# Binder mutations against a His-Me finger endonuclease

The target is a His-Me finger endonuclease from Homburgvirus, possibly a single domain of it: MAKARDILDAKKWTEIRDFRRYSINRDGEVANNITGHLLKVSFAPRLGYTVKLVDDTSNLQQVVKLADLLARTFVPSVLGATQVVFIDGDKKNLDLNNLEYRL

The starting design is a 66-residue minibinder: SNNVQYRIYKRQLKEYIEQNGITSPEAIREFLEKQRAELRDSPMPEDVKEKFLEAIDDFEREVLGQ

Here is the predicted structure of the unmutated complex.
Amino acid sequence: MAKARDILDAKKWTEIRDFRRYSINRDGEVANNITGHLLKVSFAPRLGYTVKLVDDTSNLQQVVKLADLLARTFVPSVLGATQVVFIDGDKKNLDLNNLEYRL
Amino acid sequence: SNNVQYRIYKRQLKEYIEQNGITSPEAIREFLEKQRAELRDSPMPEDVKEKFLEAIDDFEREVLGQ
Repeated sequence: MAKARDILDAKKWTEIRDFRRYSINRDGEVANNITGHLLKVSFAPRLGYTVKLVDDTSNLQQVVKLADLLARTFVPSVLGATQVVFIDGDKKNLDLNNLEYRL
Repeated sequence: SNNVQYRIYKRQLKEYIEQNGITSPEAIREFLEKQRAELRDSPMPEDVKEKFLEAIDDFEREVLGQ
């Protein structure tokens, strides 16, 4: 039987590597897997949208860019490309088609 | 949608081999096998992995099989 969140929300959720307490969907929503609640998303002009996640290994809270989580989960990179860019230059546009890795 | 990211990935594969001088068939195959391994080990959902593994196969046919 699917989890209640999956039944009530047609969006597919994917666990976030290194932050397995949390899952992300294609719309950029981040949920705590234990509570089922969505995380607060903040915006900073230099960073764009961010969330605070507790790292699996260190148990330290980290501020993580939402665009990086989306790209790592849904956008393939060529051999370890790490920098995510916004194709239209708008840090608020988190559409997956607006994200690419810089070679 | 899906077509945009598929085309972007194939373009980036091409850009990578051009920028890095990967020109022989053997070097291209070695590069693409490393790409496949990285993609298989990634945190992506299985349907996303399958889509982009197909993109690698398509790219390989374009550069080596024609």

The site centers on the target's V75–L79 loop, which meets binder helices 1, 2 and 3. Helix 1 also reaches target residues between L96 and L103, while the binder loop joining helices 2 and 3 lies against the target's T14, R17 and helical R72–F74.

All structures and binding outcomes here are computed predictions, not measurements. Each variant is built on the best design so far, called the reference, and compared with it. Mutations always refer to the binder.

## Y9F+F52M

There is reason to expect that Y9F+F52M makes binding much weaker. Both positions still cover target P76, and F9 adds target S77, but helix 1 loses packing against target V75, N97 and L103. The missing hydroxyl or the exchange of a rigid ring for flexible methionine could be responsible. The starting design remains the reference.

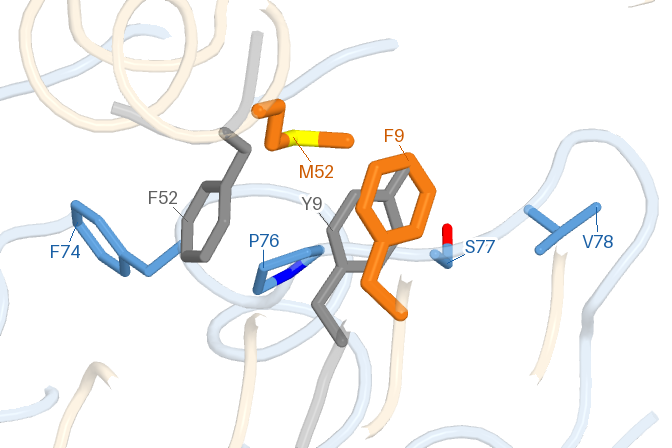
Y9F+F52M beside target F74 and P76–V78, with old side chains gray, new ones orange and target residues blue. The close-ups each come from a single predicted structure, whose polar contacts are dashed; only those that persist from model to model count as bonds in the text.

## S42G+P45N

Once S42G+P45N is introduced, the predicted interaction strengthens. In the binder loop, S42 only grazes target R17, whereas G42 hydrogen-bonds to it through the backbone. P45 packs against target T14, T73 and F74; N45 keeps F74, hydrogen-bonds to T14 and pairs backbone to backbone with T73.

Glycine permits more backbone conformations, and replacing proline frees a backbone NH, so either may help the loop fit. Both mutations enter the reference, although binder K49 now lies near the like-charged target R17.

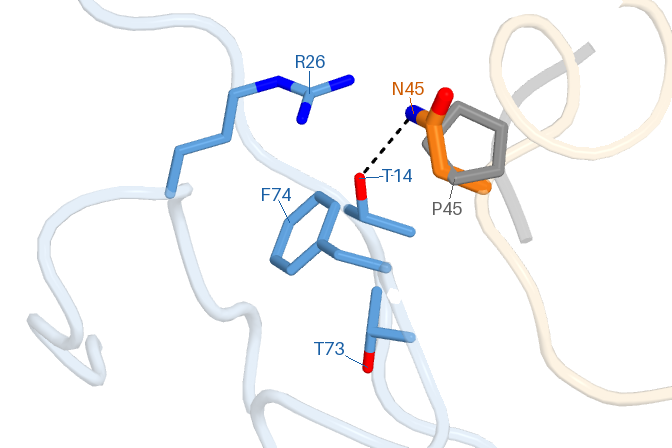
P45N with target T14, R26, T73 and F74.

## M44Y

Predicted affinity following M44Y falls sharply. The loop's M44 lies on target T73, V75 and P76; tyrosine gives up V75 and reaches R72. Binder E38 also loses its hydrogen bonds to the target backbone. A rigid ring may fit poorly where methionine can bend, so the reference keeps M44.

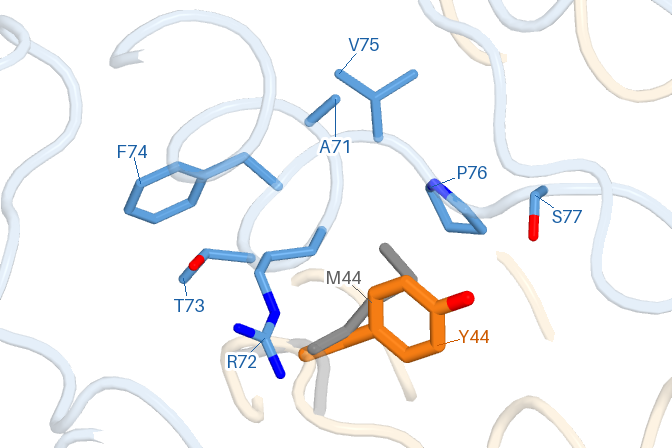
M44Y with target A71–S77.

## Y16D+V48A

We can expect Y16D+V48A to weaken binding greatly. Y16 in helix 1 covers target V78, L79 and L103, and V48 in helix 3 covers target F74. The variant docks differently, with D16 against target M1 and A48 barely reaching target D9. Stripping nonpolar surface from both helices plausibly undoes the original pose, and the pair is dropped.

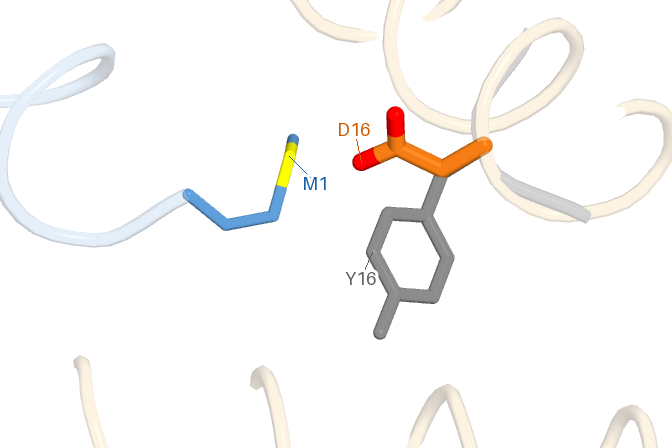
Y16D near target M1, with the old binder superimposed on the new pose.

## E38Q+D41N

With E38Q+D41N in helix 2, the modelled interaction weakens. E38 hydrogen-bonds to the backbone of target L79 and G80; Q38 bonds to that of S77 instead, still touching L79. Position 41 keeps its backbone bond to target R17, but binder Y16 loses target L79 and L103. Both mutations remove a negative charge, and their effects cannot be separated. Neither is kept.

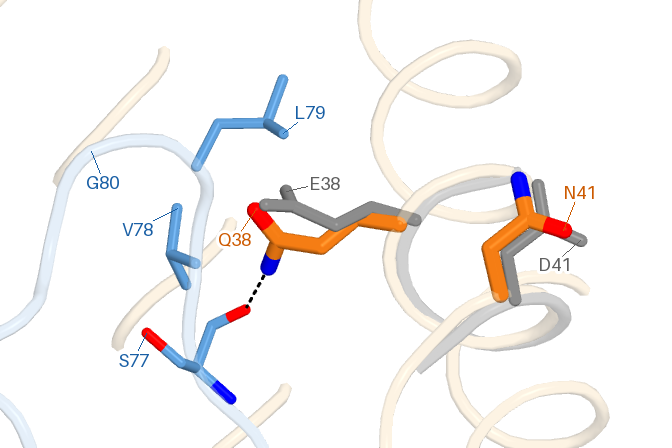
E38Q+D41N with target S77–G80.

## Q35M+M44F

Computed affinity drops steeply after Q35M+M44F, and no reliable pose emerges. Q35 in helix 2 rests on target V78 and hydrogen-bonds to the backbone of S77 and L79, bonds that methionine's side chain cannot replace. F44 again puts a ring where methionine meets target T73, V75 and P76. Either could hurt, and the reference stands.

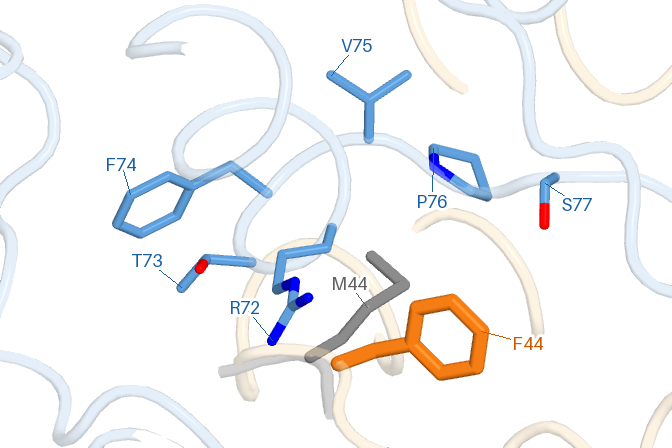
M44F with target R72–S77, the variant superimposed on the earlier pose.

## E38I

There is reason to expect far weaker binding from E38I, which leaves the docking uncertain. Isoleucine might seem suited to target L79, but its side chain cannot reproduce glutamate's hydrogen bonds to the L79 and G80 backbone. This edge of the target loop appears to need a polar partner, and the mutation is discarded.

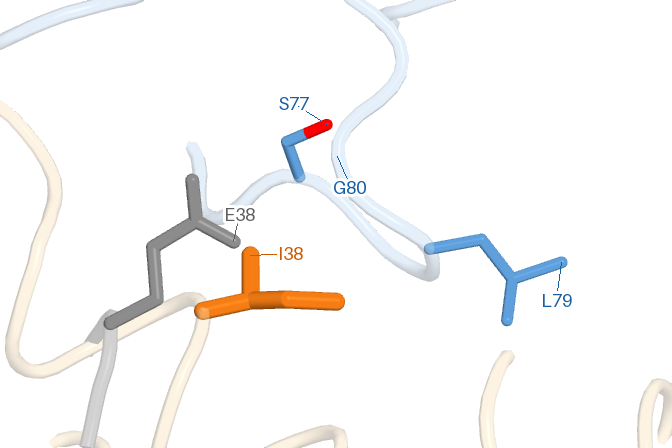
E38I with target S77, L79 and G80.

## K34E

Once K34E is introduced, the predicted interaction weakens markedly. K34 in helix 2 scarcely meets target L79, while E34 packs against it. However, binder E15 and Y16 lose target L103, and binder Q35 loses its bond to the target S77 backbone. Reversing the charge may disturb neighboring side chains, so the added contact is a poor guide. K34 stays.

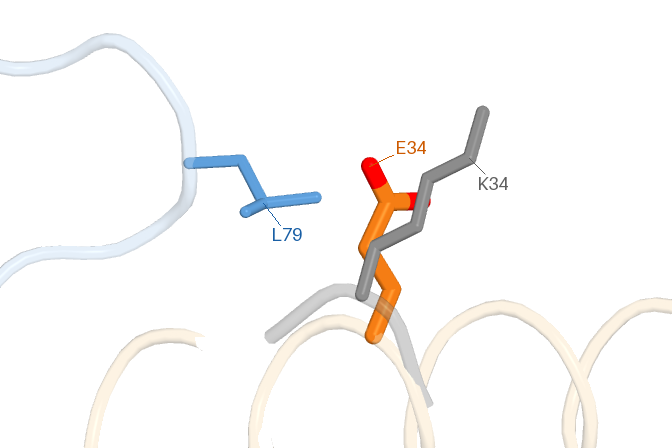
K34E beside target L79.

## L13W+F31Y

Affinity following L13W+F31Y is predicted to decrease greatly, with no dependable pose. L13 in helix 1 and F31 in helix 2 both touch target V78, and F31 also meets L79. Tryptophan's bulk or tyrosine's hydroxyl may be hard to accommodate in this nonpolar cluster. The reference is unchanged.

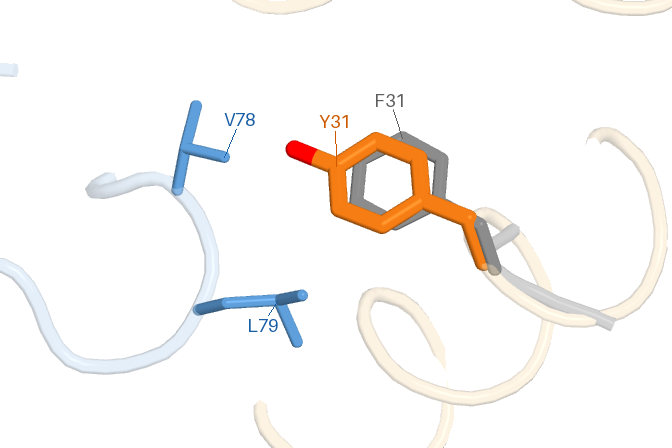
F31Y with target V78 and L79, the variant superimposed on the earlier pose.

## K34F

K34F is expected to make binding weaker. Lysine's marginal contact with target L79 gives way to a ring with no consistent target partner. Binder F31 loses target V78, and binder E15 and Y16 again lose L103. Both replacements at 34 suggest that lysine contributes indirectly, and it is retained.

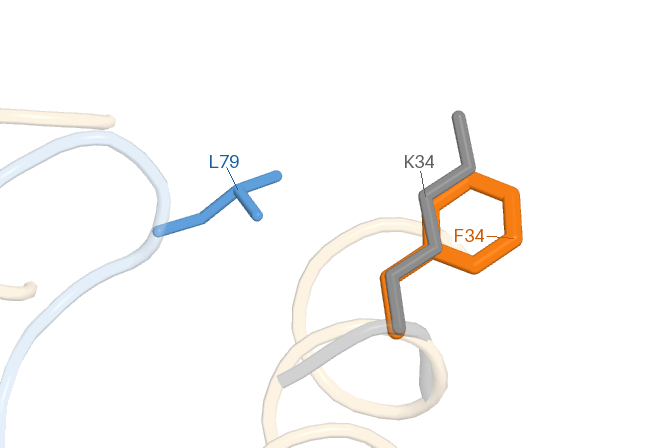
K34F beside target L79.

## Y16F+F31Y

When Y16F+F31Y is introduced, the modelled interaction becomes much weaker. The pair effectively moves a hydroxyl from helix 1 to helix 2. Both original rings pack against target V78 and L79, but F16 only brushes L79 and Y31 only brushes V78. Binder E38 also loses its bonds to the target backbone. Aromatic character alone seems insufficient, and neither mutation is kept.

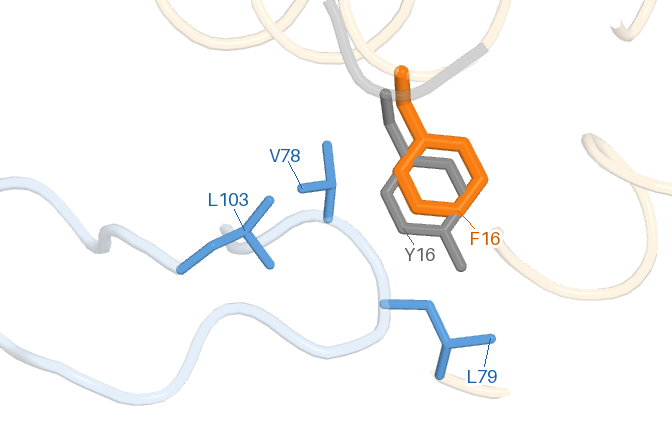
Y16F with target V78, L79 and L103.

## N45H

Predicted affinity decreases sharply with N45H. Histidine preserves the backbone pairing with target T73 and packs against K12 and T14, but loses asparagine's hydrogen bond to T14 and its contact with F74. The compact amide probably matches this spot better, and N45 remains.

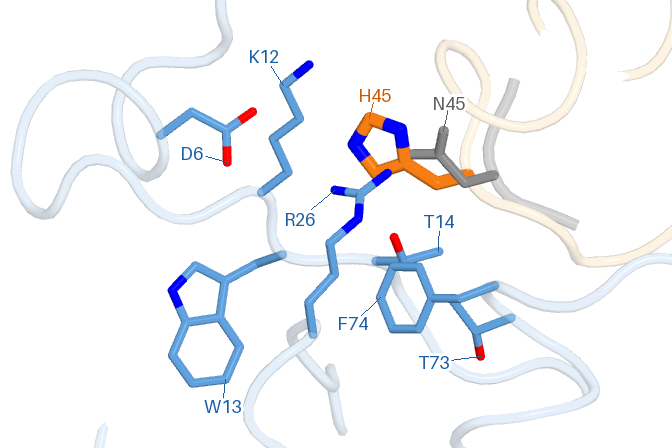
N45H with target D6, K12–T14, R26, T73 and F74.

## G42E

There is reason to expect that G42E greatly weakens binding, and its pose is unresolved. Glutamate might appear a natural partner for target R17, but G42 binds that residue through its backbone. A side chain may crowd the contact or disfavor the loop's conformation. Glycine stays.

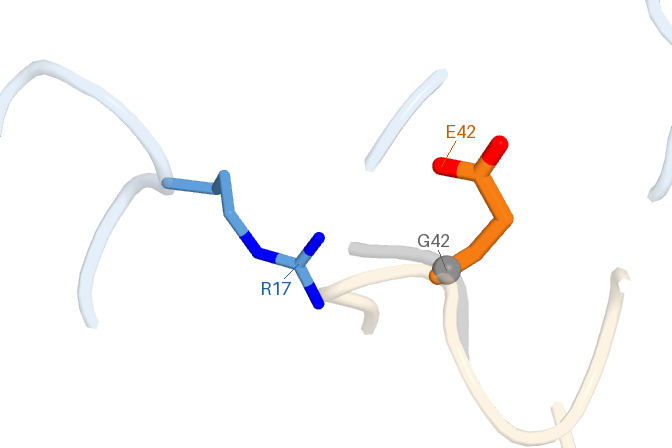
G42E near target R17, the variant superimposed on the earlier pose.

## Q12V+E15I

Once Q12V+E15I enters helix 1, the computed interaction weakens severely and no convincing pose remains. Q12 hydrogen-bonds to the backbone of target Y101, and E15 rests against target L103. Valine cannot supply that bond, and both replacements are β-branched, which tends to destabilize helices. The pair is set aside.

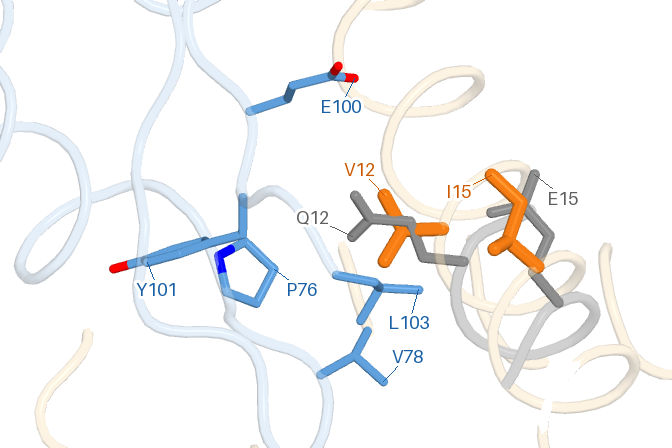
Q12V+E15I with target P76, V78, E100, Y101 and L103.

## I8L+Q12S

Predicted affinity after I8L+Q12S is much lower, again without a trustworthy pose. I8 in helix 1 only skims target I87 and E100. Serine is polar but probably too short to reach the target Y101 backbone as Q12 does, although a cost from L8 cannot be excluded. The reference holds.

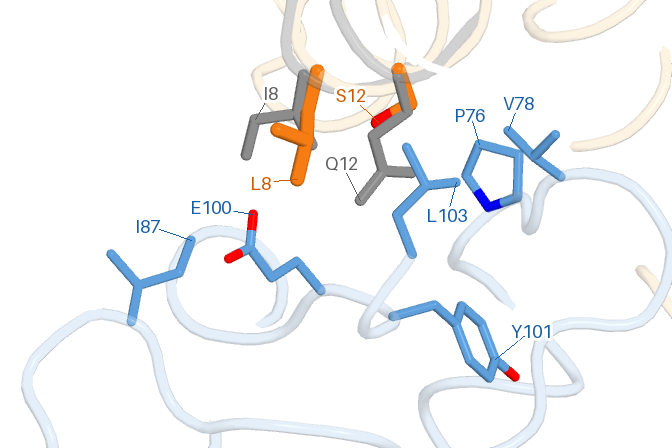
I8L+Q12S with target P76, V78, I87, E100, Y101 and L103, the variant superimposed on the earlier pose.

## E38H

We can expect E38H to make binding stronger. Histidine trades glutamate's bonds to the target L79 and G80 backbone for bonds to target S77, including its backbone, while still packing against L79. Binder Y9 gains target S77, though binder Y16 and F31 lose L79 and binder E15 loses L103.

Q38 also reached the S77 backbone in a variant predicted to bind less well, so that bond alone guarantees nothing. Imidazole may suit the site by combining hydrogen bonding with a flat packing surface. E38H joins the reference.

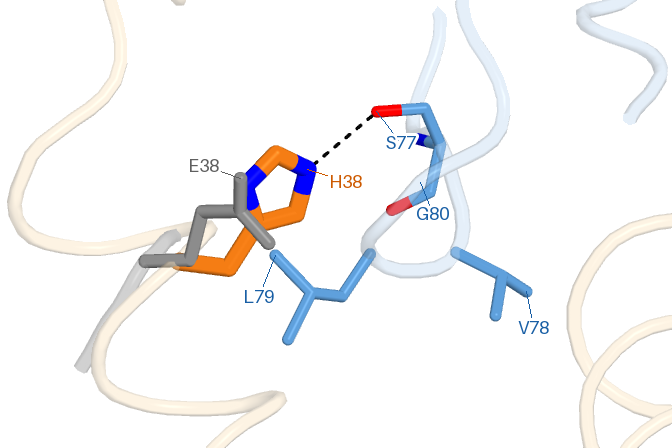
E38H with target S77–G80.

## I8Q+P43A

With I8Q+P43A introduced, the predicted interaction persists essentially unaltered. Q8 remains peripheral, adding only a faint touch on target N97. In the loop, A43 keeps proline's contact with target R17 but loses R72, and binder Q5 loses its bond to the target L96 backbone. Both positions may be tolerant, though the effects could offset each other. The reference is retained.

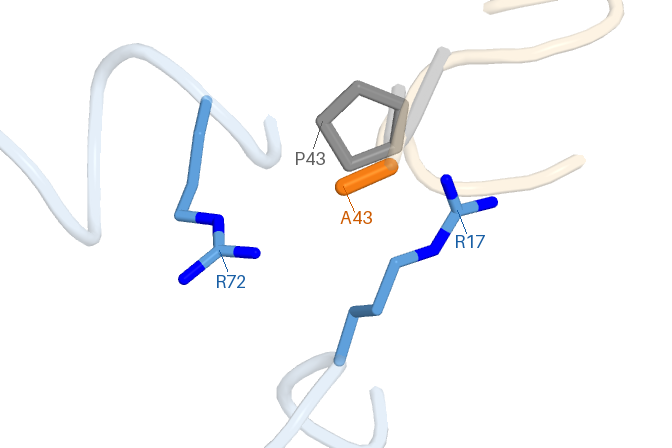
P43A with target R17 and R72.

## What the target wants from a binder

The best design carries E38H+S42G+P45N and is predicted to bind far better than the start, with a confidently modelled interface: SNNVQYRIYKRQLKEYIEQNGITSPEAIREFLEKQRAHLRDGPMNEDVKEKFLEAIDDFEREVLGQ

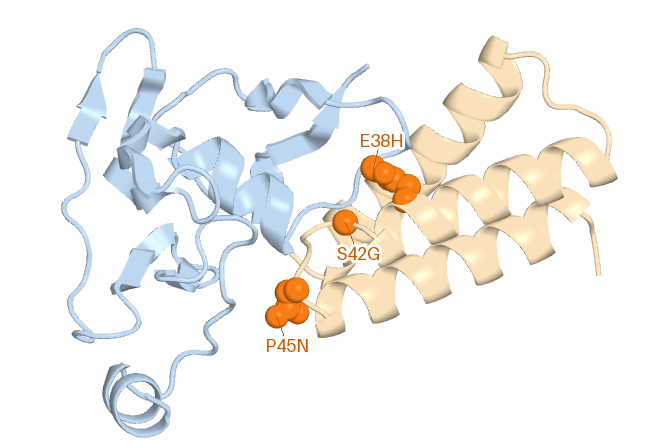
The final complex, with the target pale blue, the binder pale orange and side chains that differ from the start as orange spheres.

The predictions favor nonpolar cover for the target's F74–V78 stretch, supplied by binder Y9, Y16, flexible M44, V48 and F52. Around it, they favor polar side chains long enough to reach the target backbone: Q5 to L96, Q12 to Y101, Q35 to L79 and H38 to S77. Binder R11 and D47 add salt bridges to target E100 and K12, although neither is varied here.

In the binder loop, the preferred residues are glycine at 42, whose backbone meets target R17, and asparagine at 45, which engages target T14, T73 and F74.

Single mutations argue against isoleucine at 38, glutamate at 42, tyrosine at 44, histidine at 45, and glutamate or phenylalanine in place of K34. Paired mutations suggest, less directly, that one should avoid shortening Q12 or altering the cluster of L13, Y16 and F31 around target V78.